# Mutations in a minibinder against a Listeria polyketide cyclase

The target is a polyketide cyclase from Listeria.

Target sequence: MRTKVSLLIRKPVNKVFEAFINPEITTRFWFSKSSGKLVQGQKVTWEWEIYGVTDEVYVQEIVPNERIHIQAKNLQETIFRFTPFSETETVVEIDNGEFETLEEIIDTTEGYTLVLSGLKAVLEHDLNLHLIEDKHPDARV

Starting binder sequence: RLRRLLRALIRFFKMLGMTPEELFEQLLRYYERKAESDPEWRRRYEELRRYYEDYRRNRGDDDFFRR

Predicted structure:
Amino acid sequence: MRTKVSLLIRKPVNKVFEAFINPEITTRFWFSKSSGKLVQGQKVTWEWEIYGVTDEVYVQEIVPNERIHIQAKNLQETIFRFTPFSETETVVEIDNGEFETLEEIIDTTEGYTLVLSGLKAVLEHDLNLHLIEDKHPDARV
Amino acid sequence: RLRRLLRALIRFFKMLGMTPEELFEQLLRYYERKAESDPEWRRRYEELRRYYEDYRRNRGDDDFFRR
């Protein structure tokens, strides 16, 4: 079973794609810090500072303006797909898995829906909503 | 409450392929550093250690994190 979440973003495909490559943008809606931009064949380390947690992912494939494929240490896969809906609009799909339980599908669907919602706020409105941080408020105390 | 937070984080970091053991190990190091100068963080660290030991004793219990 795989989690698939999608959302229309009212920006050209190159802008939406860049938001996932460039941590100056990605850190506004997802993780707190990154060791660098995504580069095919390289590892990147992401940090969630409020939790004191880091994770390392491997960038298996980048197809400019079309697809990013990353792999976790446990070989779990995440694929970002970018499809122009018009010259100024892009559908983003996040495809994550594989999972064995409905609970995992529910949890990952919720998490990536928040990621895409934050992306929409950043790109369309220049607003940081802090959705990931505010999903886990107990971490702040 | 720490148990509520840990359940939420374990579920959250599954989307990134992190195992509960990896998460616990990182949190233990982070809490220990915060506890060096703060009694409140010392209490949180000790509670986290106890919860991790419970997890280790119950390894293989698929329902452990649903409680």

All structures and binding outcomes here are computed predictions, and none has been tested by experiment.

## Binder position 16 and the flanking contacts

The first mutant has glutamine in place of binder Leu16, a helix 1 residue that lies against the target's Trp46 and Trp48. Predicted affinity is higher, and this mutant becomes the current lead. Gln16 stays against Trp48 and adds a hydrogen bond to target Asp55. The site mixes aromatic and acidic groups, so an amide probably suits it better than a purely nonpolar side chain.

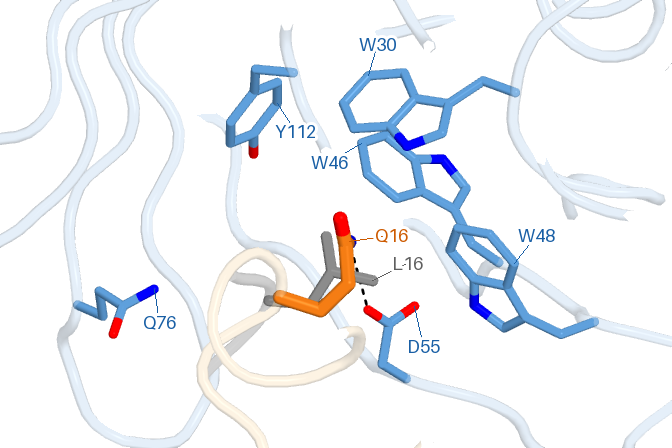
Glutamine in place of binder Leu16 near target Trp46, Trp48 and Asp55, with the old side chain gray, the new one orange and target residues blue. In every panel, a dashed line is a polar contact in that particular model; a bond that most other predictions lack is treated as absent in the text.

The next mutant puts tyrosine in place of binder Trp41, which touches target Val141 from helix 3, and aspartate in place of Arg66, which forms a salt bridge with target Glu103 from helix 4. Predicted affinity is again higher, and both mutations are kept. Tyr41 still meets Val141, while binder Lys14 gains contact with target Asp107, and Gln16 with target Trp46. Asp66 brings a like charge near Glu103, so the contacts at the mutated sites do not explain the gain.

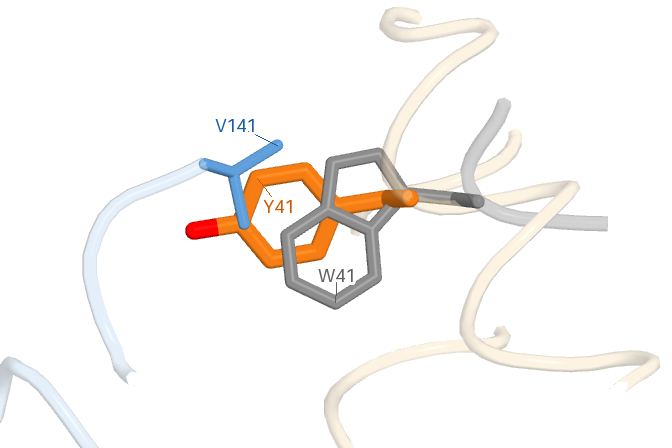
Tyrosine in place of binder Trp41, with target Val141.

Isoleucine in place of binder Arg1 is then combined with valine in place of Leu5, lysine in place of Leu23 and arginine in place of Glu40. On the target, Arg1 grazes Asp138, Leu5 rests on Asp138 and Ala139, Leu23 on Val53, and Glu40 on Val141. Predicted affinity is far lower, and the binder cannot be placed reliably. Shortening Leu5 or putting a charge beside Val53 could spoil nonpolar packing, but the effects cannot be separated.

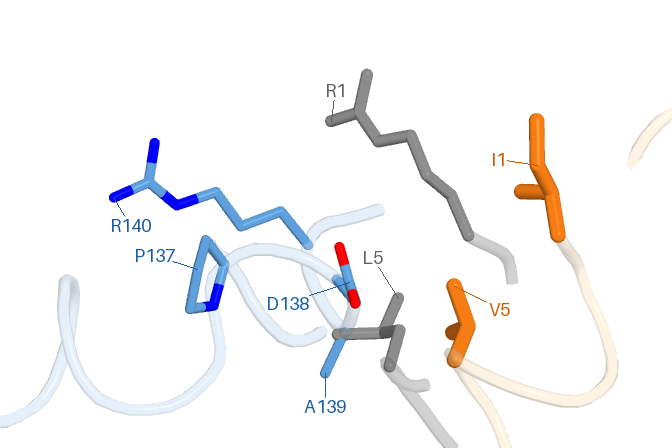
Valine in place of binder Leu5 and isoleucine in place of Arg1, with target Pro137 to Arg140.

Another mutant has serine in place of binder Arg1, methionine in place of Gln16, phenylalanine in place of Tyr41 and glutamate in place of Asp54. Arg1 skims target Asp138, Gln16 bonds to Asp55 beside the tryptophans, Tyr41 touches Val141, and Asp54 has no lasting contact. The result is lower predicted affinity. Met16 reaches target Trp30 as well as Trp46 and Trp48 but cannot keep the hydrogen bond, a plausible cost given the earlier comparison with leucine. Phe41 retains its contact, while Ser1 and Glu54 make none consistently.

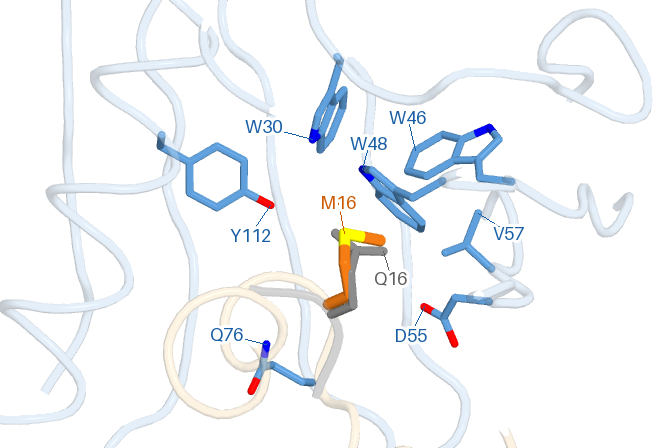
Methionine in place of binder Gln16, with target Trp30, Trp46, Trp48 and Asp55.

Next comes glutamate in place of binder Asp38, a loop residue without a regular partner, and tyrosine in place of Glu40, beside target Val141. Predicted affinity is lower here too. Glu38 finds no partner, and Tyr40 merely keeps the Val141 contact. Binder Arg44 loses a hydrogen bond to the backbone of target Arg140, and Lys14 loses contact with target Asp107, perhaps because the binder shifts.

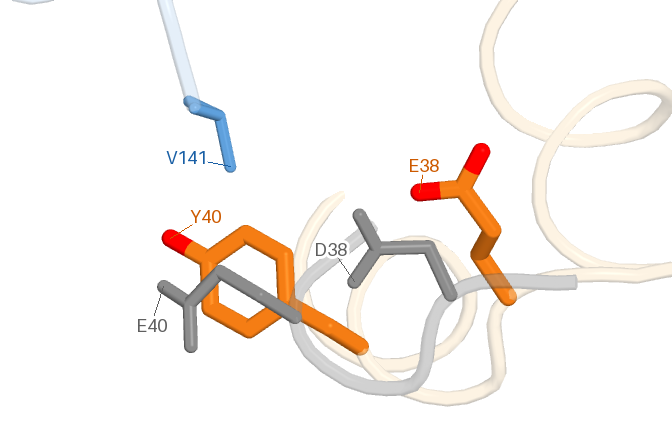
Tyrosine in place of binder Glu40 and glutamate in place of Asp38, with target Val141.

## Helix 1 and the target's aromatic surface

One mutant has only histidine in place of binder Phe12, whose helix 1 ring sits among target Trp48, Ile132 and His136. This single mutation gives a far lower predicted affinity. His12 leaves those partners and only brushes target Asp107, while binder Lys14 loses its backbone hydrogen bond to target Gln76. The smaller, more polar ring seems unable to anchor the helix in this largely hydrophobic site.

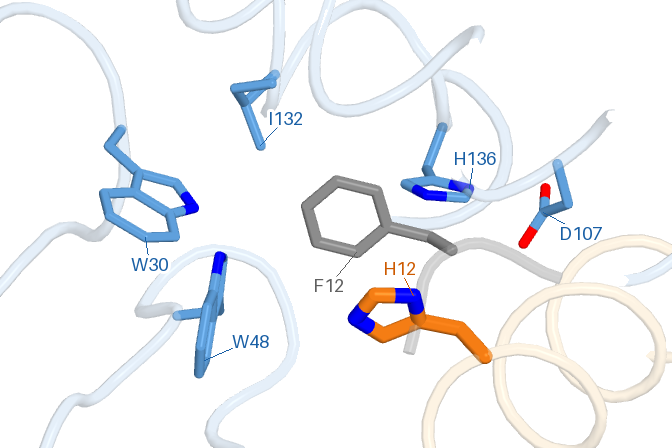
Histidine in place of binder Phe12, with target Trp48, Asp107, Ile132 and His136.

The following mutant carries asparagine in place of binder Leu9, leucine in place of Met15, threonine in place of Gly17 and isoleucine in place of Tyr41. On the target, Leu9 touches Tyr51 and His136, and Met15 lies among Trp30, Thr108, Gly111 and Tyr112. The Gly17 backbone, in a loop, bonds to target Asn74, and Tyr41 meets Val141. Predicted affinity is much lower, with no dependable binding arrangement. A polar residue at 9, a branched one at 15 or a stiffer loop might each contribute.

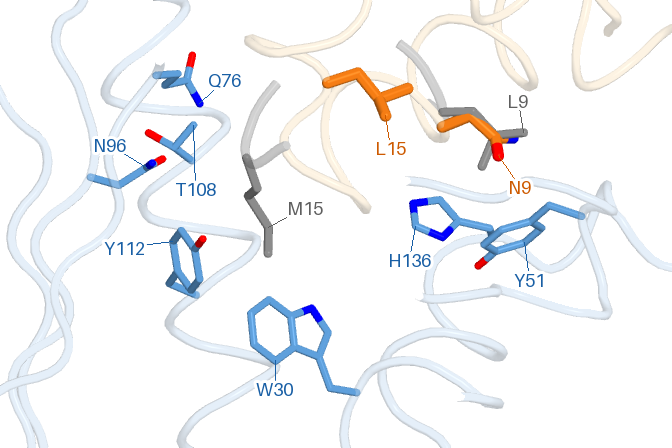
Leucine in place of binder Met15 and asparagine in place of Leu9, overlaid on the earlier design's pose, with target Trp30, Tyr51, Tyr112 and His136.

Alanine in place of binder Leu9 is next joined by tryptophan in place of Lys14, leucine in place of Gln16 and tyrosine in place of Arg44. Leu9 lies on target Tyr51 and His136, Lys14 forms a salt bridge with Asp107, Gln16 bonds to Asp55, and Arg44 bonds to the backbone of Asp138 and Arg140. The prediction is for far lower affinity, and the binder's position is uncertain. The mutations remove nonpolar bulk and several polar partners together, so no single cause stands out.

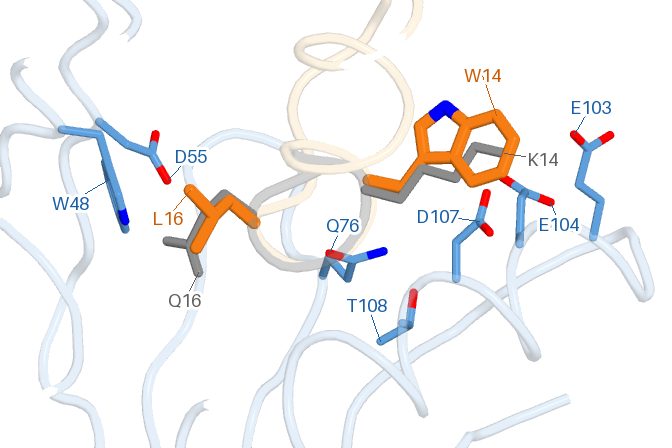
Tryptophan in place of binder Lys14 and leucine in place of Gln16, with target Trp48, Asp55, Glu104 and Asp107.

## Helix 2 and the edges of the interface

A further mutant has glycine in place of binder Ala8, phenylalanine in place of Tyr30, asparagine in place of Asp38 and glycine in place of Arg59. Ala8 just reaches target His136, Tyr30 of helix 2 lies on Tyr51 and Gly52, and the other two are loop residues without stable contacts. Predicted affinity is higher, making this the current lead. The Gly8 backbone bonds to His136, Phe30 stays on Gly52, Asn38 grazes target Val141, and binder Phe12 trades His136 for target Gly111. Glycine may let helix 1 approach more closely, although no mutation is tested alone.

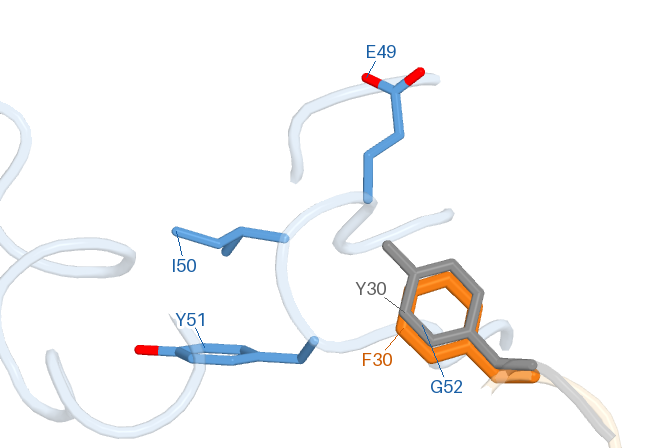
Phenylalanine in place of binder Tyr30, with target Glu49 to Gly52.

Lysine is then put in place of binder Arg56, a helix 3 residue with no persistent target contact. Predicted affinity is essentially unchanged, and the current lead stays. Lys56 keeps the charge and also remains clear of the target.

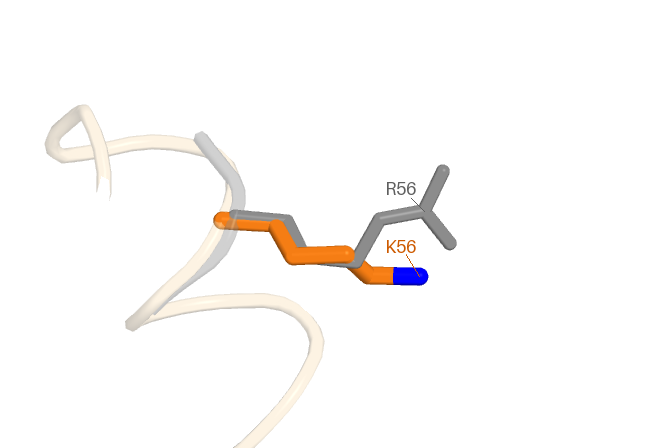
Lysine in place of binder Arg56, with no target residue near enough to draw.

The next mutant has tyrosine in place of binder Arg4, valine in place of Leu5, alanine in place of Glu22 and methionine in place of Leu27. Arg4 and Glu22 form salt bridges with target Asp138 and Lys73, respectively, although Glu22 also lies near acidic Asp55. Leu5 meets target Asp138 and Ala139, and Leu27 lightly touches Tyr51 and Val53. Predicted affinity is far lower. Of the new residues, only Val5 holds its contacts. Both salt bridges disappear, as does the one from binder Lys14 to target Asp107, suggesting that lost charge pairing contributes.

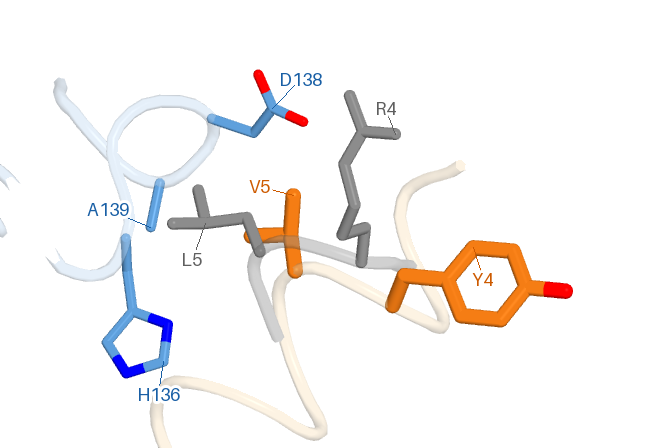
Valine in place of binder Leu5 and tyrosine in place of Arg4, with target His136, Asp138 and Ala139.

Valine in place of binder Leu23, now only marginally touching target Val53, is paired with arginine in place of Glu46, which has no regular contact from helix 3. Predicted affinity stays about the same, and the mutations are not kept. Neither new residue engages the target steadily, so little appears to be gained or lost.

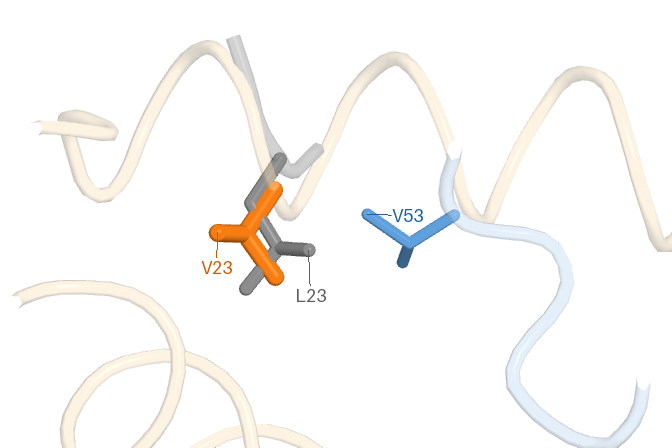
Valine in place of binder Leu23, with target Val53.

## Helix 1 around binder Met15

Alanine goes in place of binder Gly8, Leu9 and Gln16, together with arginine in place of Phe30. Gly8 bonds to target His136, Leu9 touches Tyr51 and His136, Gln16 contacts Trp46, Trp48 and Asp55, and Phe30 covers Gly52. This mutant has much lower predicted affinity and no trustworthy docked structure. Trimming side chains from the binding face while adding a charge at 30 probably removes too much complementary surface.

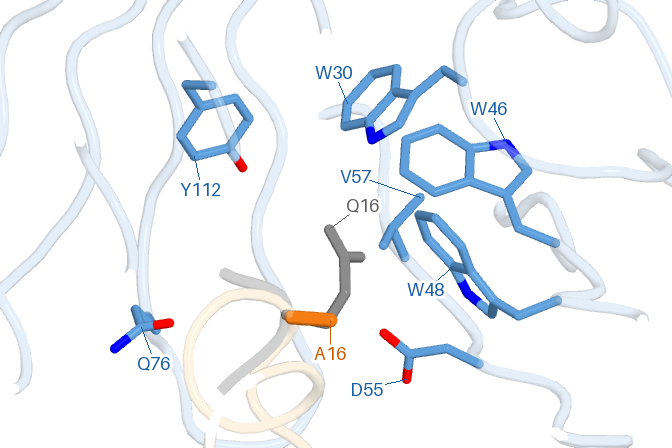
Alanine in place of binder Gln16, with target Trp46, Trp48 and Asp55.

Serine in place of binder Met15 follows on its own. The methionine contacts target Trp30, Thr108, Gly111 and Tyr112, and its backbone bonds to Gln76. Predicted affinity is far lower. Ser15 keeps the backbone bond and the Thr108 contact but loses the rest. The long nonpolar side chain therefore seems to matter because it fills the pocket.

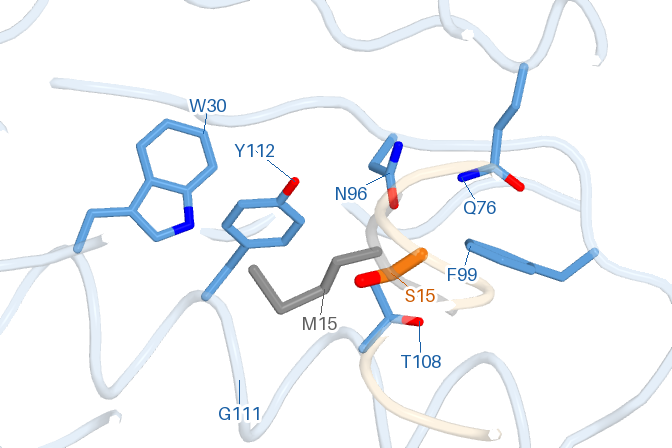
Serine in place of binder Met15, with target Trp30, Gln76, Thr108, Gly111 and Tyr112.

Proline in place of binder Met15, in that same pocket, is combined with isoleucine in place of Leu5 and phenylalanine in place of both Leu27 and Glu40. Leu5 adjoins target Asp138 and Ala139, Leu27 skims Tyr51 and Val53, and Glu40 touches Val141. Predicted affinity is again far lower, and the binding mode is unresolved. Proline is a likely contributor because it is short and tends to disrupt helices, though the other mutations may share the cost.

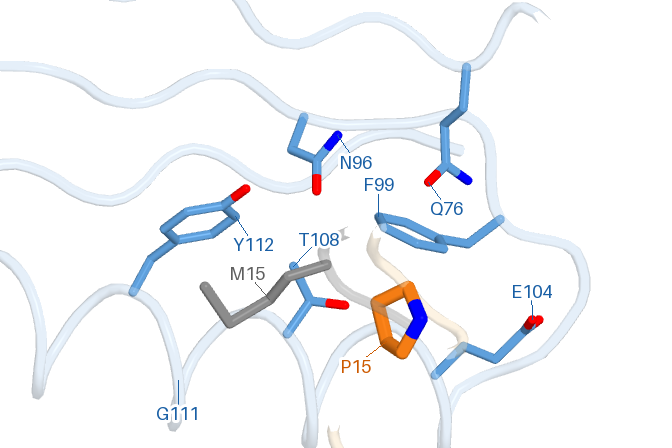
Proline in place of binder Met15, with target Gln76, Thr108, Gly111 and Tyr112.

## The binder's ends and the acidic rim

The next mutant has serine in place of binder Arg1, lysine in place of Arg49, arginine in place of Asp63 and leucine in place of Phe65. Arg1 only brushes target Asp138, and the others, in helices 3 and 4, have no lasting contacts. Predicted affinity is higher, and all four mutations enter the current lead. The Ser1 backbone bonds to Asp138, binder Arg4 settles against that same residue, and binder Phe12 regains target His136. Better seating of helix 1 may explain the gain, but Ser1 made no such bond in an earlier mutant and cannot take sole credit.

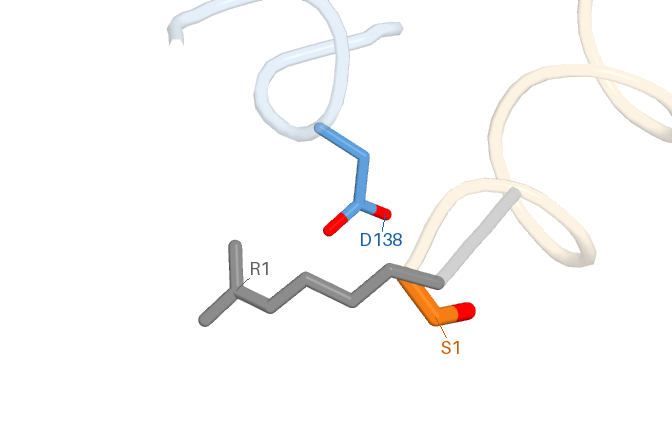
Serine in place of binder Arg1, with target Asp138.

Glutamate is put in place of binder Arg11, which lies against target Asp107 from helix 1. The outcome is lower predicted affinity. Glu11 keeps the contact but brings negative charge close to target Asp107 and Glu110, so repulsion is the likely reason.

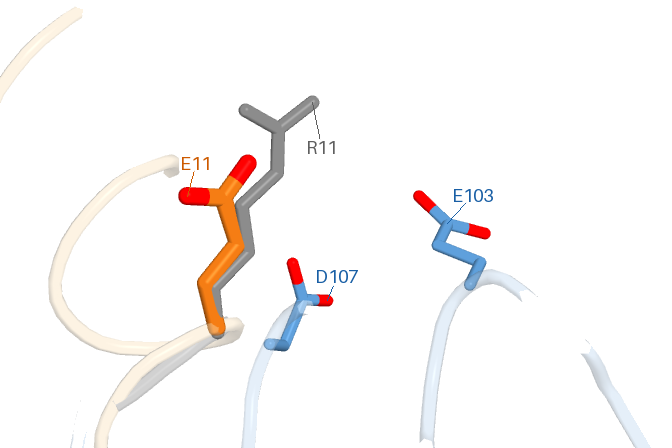
Glutamate in place of binder Arg11, with target Glu103 and Asp107.

Phenylalanine in place of binder Leu5, beside target Asp138 and Ala139, is paired with alanine in place of Leu9, which touches target Tyr51 and His136. Predicted affinity is much lower. Phe5 extends to Tyr51, but Ala9 and binder Phe12 both lose His136. The added ring apparently does not make up for the missing leucine, and may itself fit poorly.

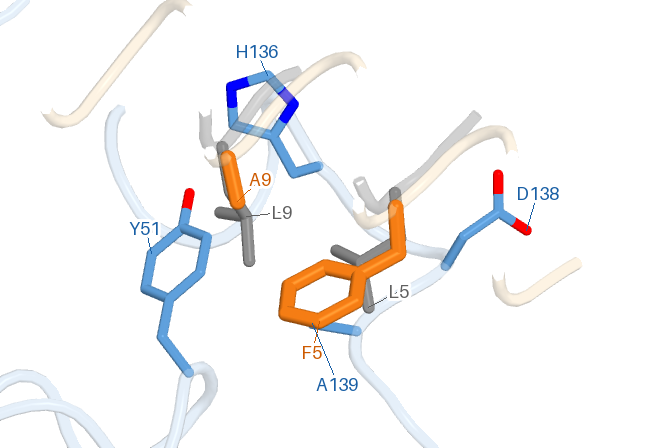
Phenylalanine in place of binder Leu5 and alanine in place of Leu9, with target Tyr51, His136, Asp138 and Ala139.

## The resulting design

The best design overall is the mutant that introduced Ser1, Lys49, Arg63 and Leu65 into the binder. It also inherits Gly8, Gln16, Phe30, Asn38, Tyr41, Gly59 and Asp66. Its predicted affinity is far higher than that of the starting binder, and its interface is modelled with confidence.

Final binder sequence: SLRRLLRGLIRFFKMQGMTPEELFEQLLRFYERKAESNPEYRRRYEELKRYYEDYRRNGGDDRFLDR

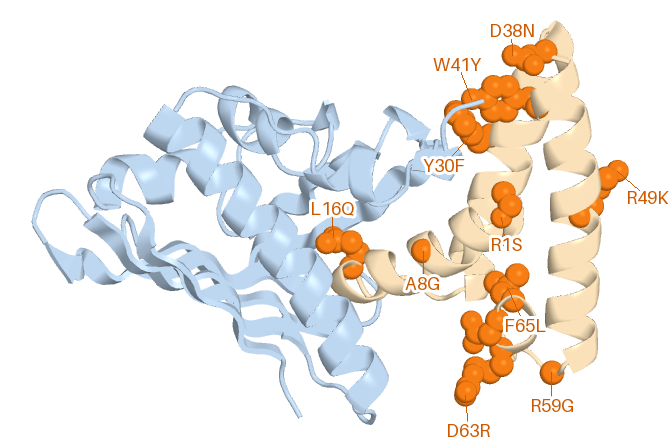
The final complex, with the target pale blue, the binder pale orange and side chains that differ from the start as orange spheres.

## What the target wants from a binder

The predictions favor an interface carried by binder helix 1, with the clearest evidence coming from single mutations. Position 12 calls for a hydrophobic ring against target Trp48, Ile132 and His136, and position 15 for a long nonpolar side chain reaching target Trp30 and Tyr112. Glutamine suits position 16, where it can touch the tryptophans and bond to target Asp55. At position 11, arginine is preferred to an acid beside target Asp107.

Less directly, the predictions favor binder leucines at 5 and 9, since every mutant changing either has far lower predicted affinity, always with other mutations present. The best design also pairs binder Arg4 and Lys14 with target Asp138 and Asp107, and makes backbone bonds from Gly8 and Gly17 to target His136 and Asn74. Binder Phe13 and Phe30 cover the surface around target Tyr51, and helix 3 meets target Val141.

The computed results argue against shrinking or adding polarity to the binder's anchors at 9, 12 and 15, putting proline in helix 1, or placing negative charge at 11. Peripheral binder positions such as 46 and 56 appear more tolerant.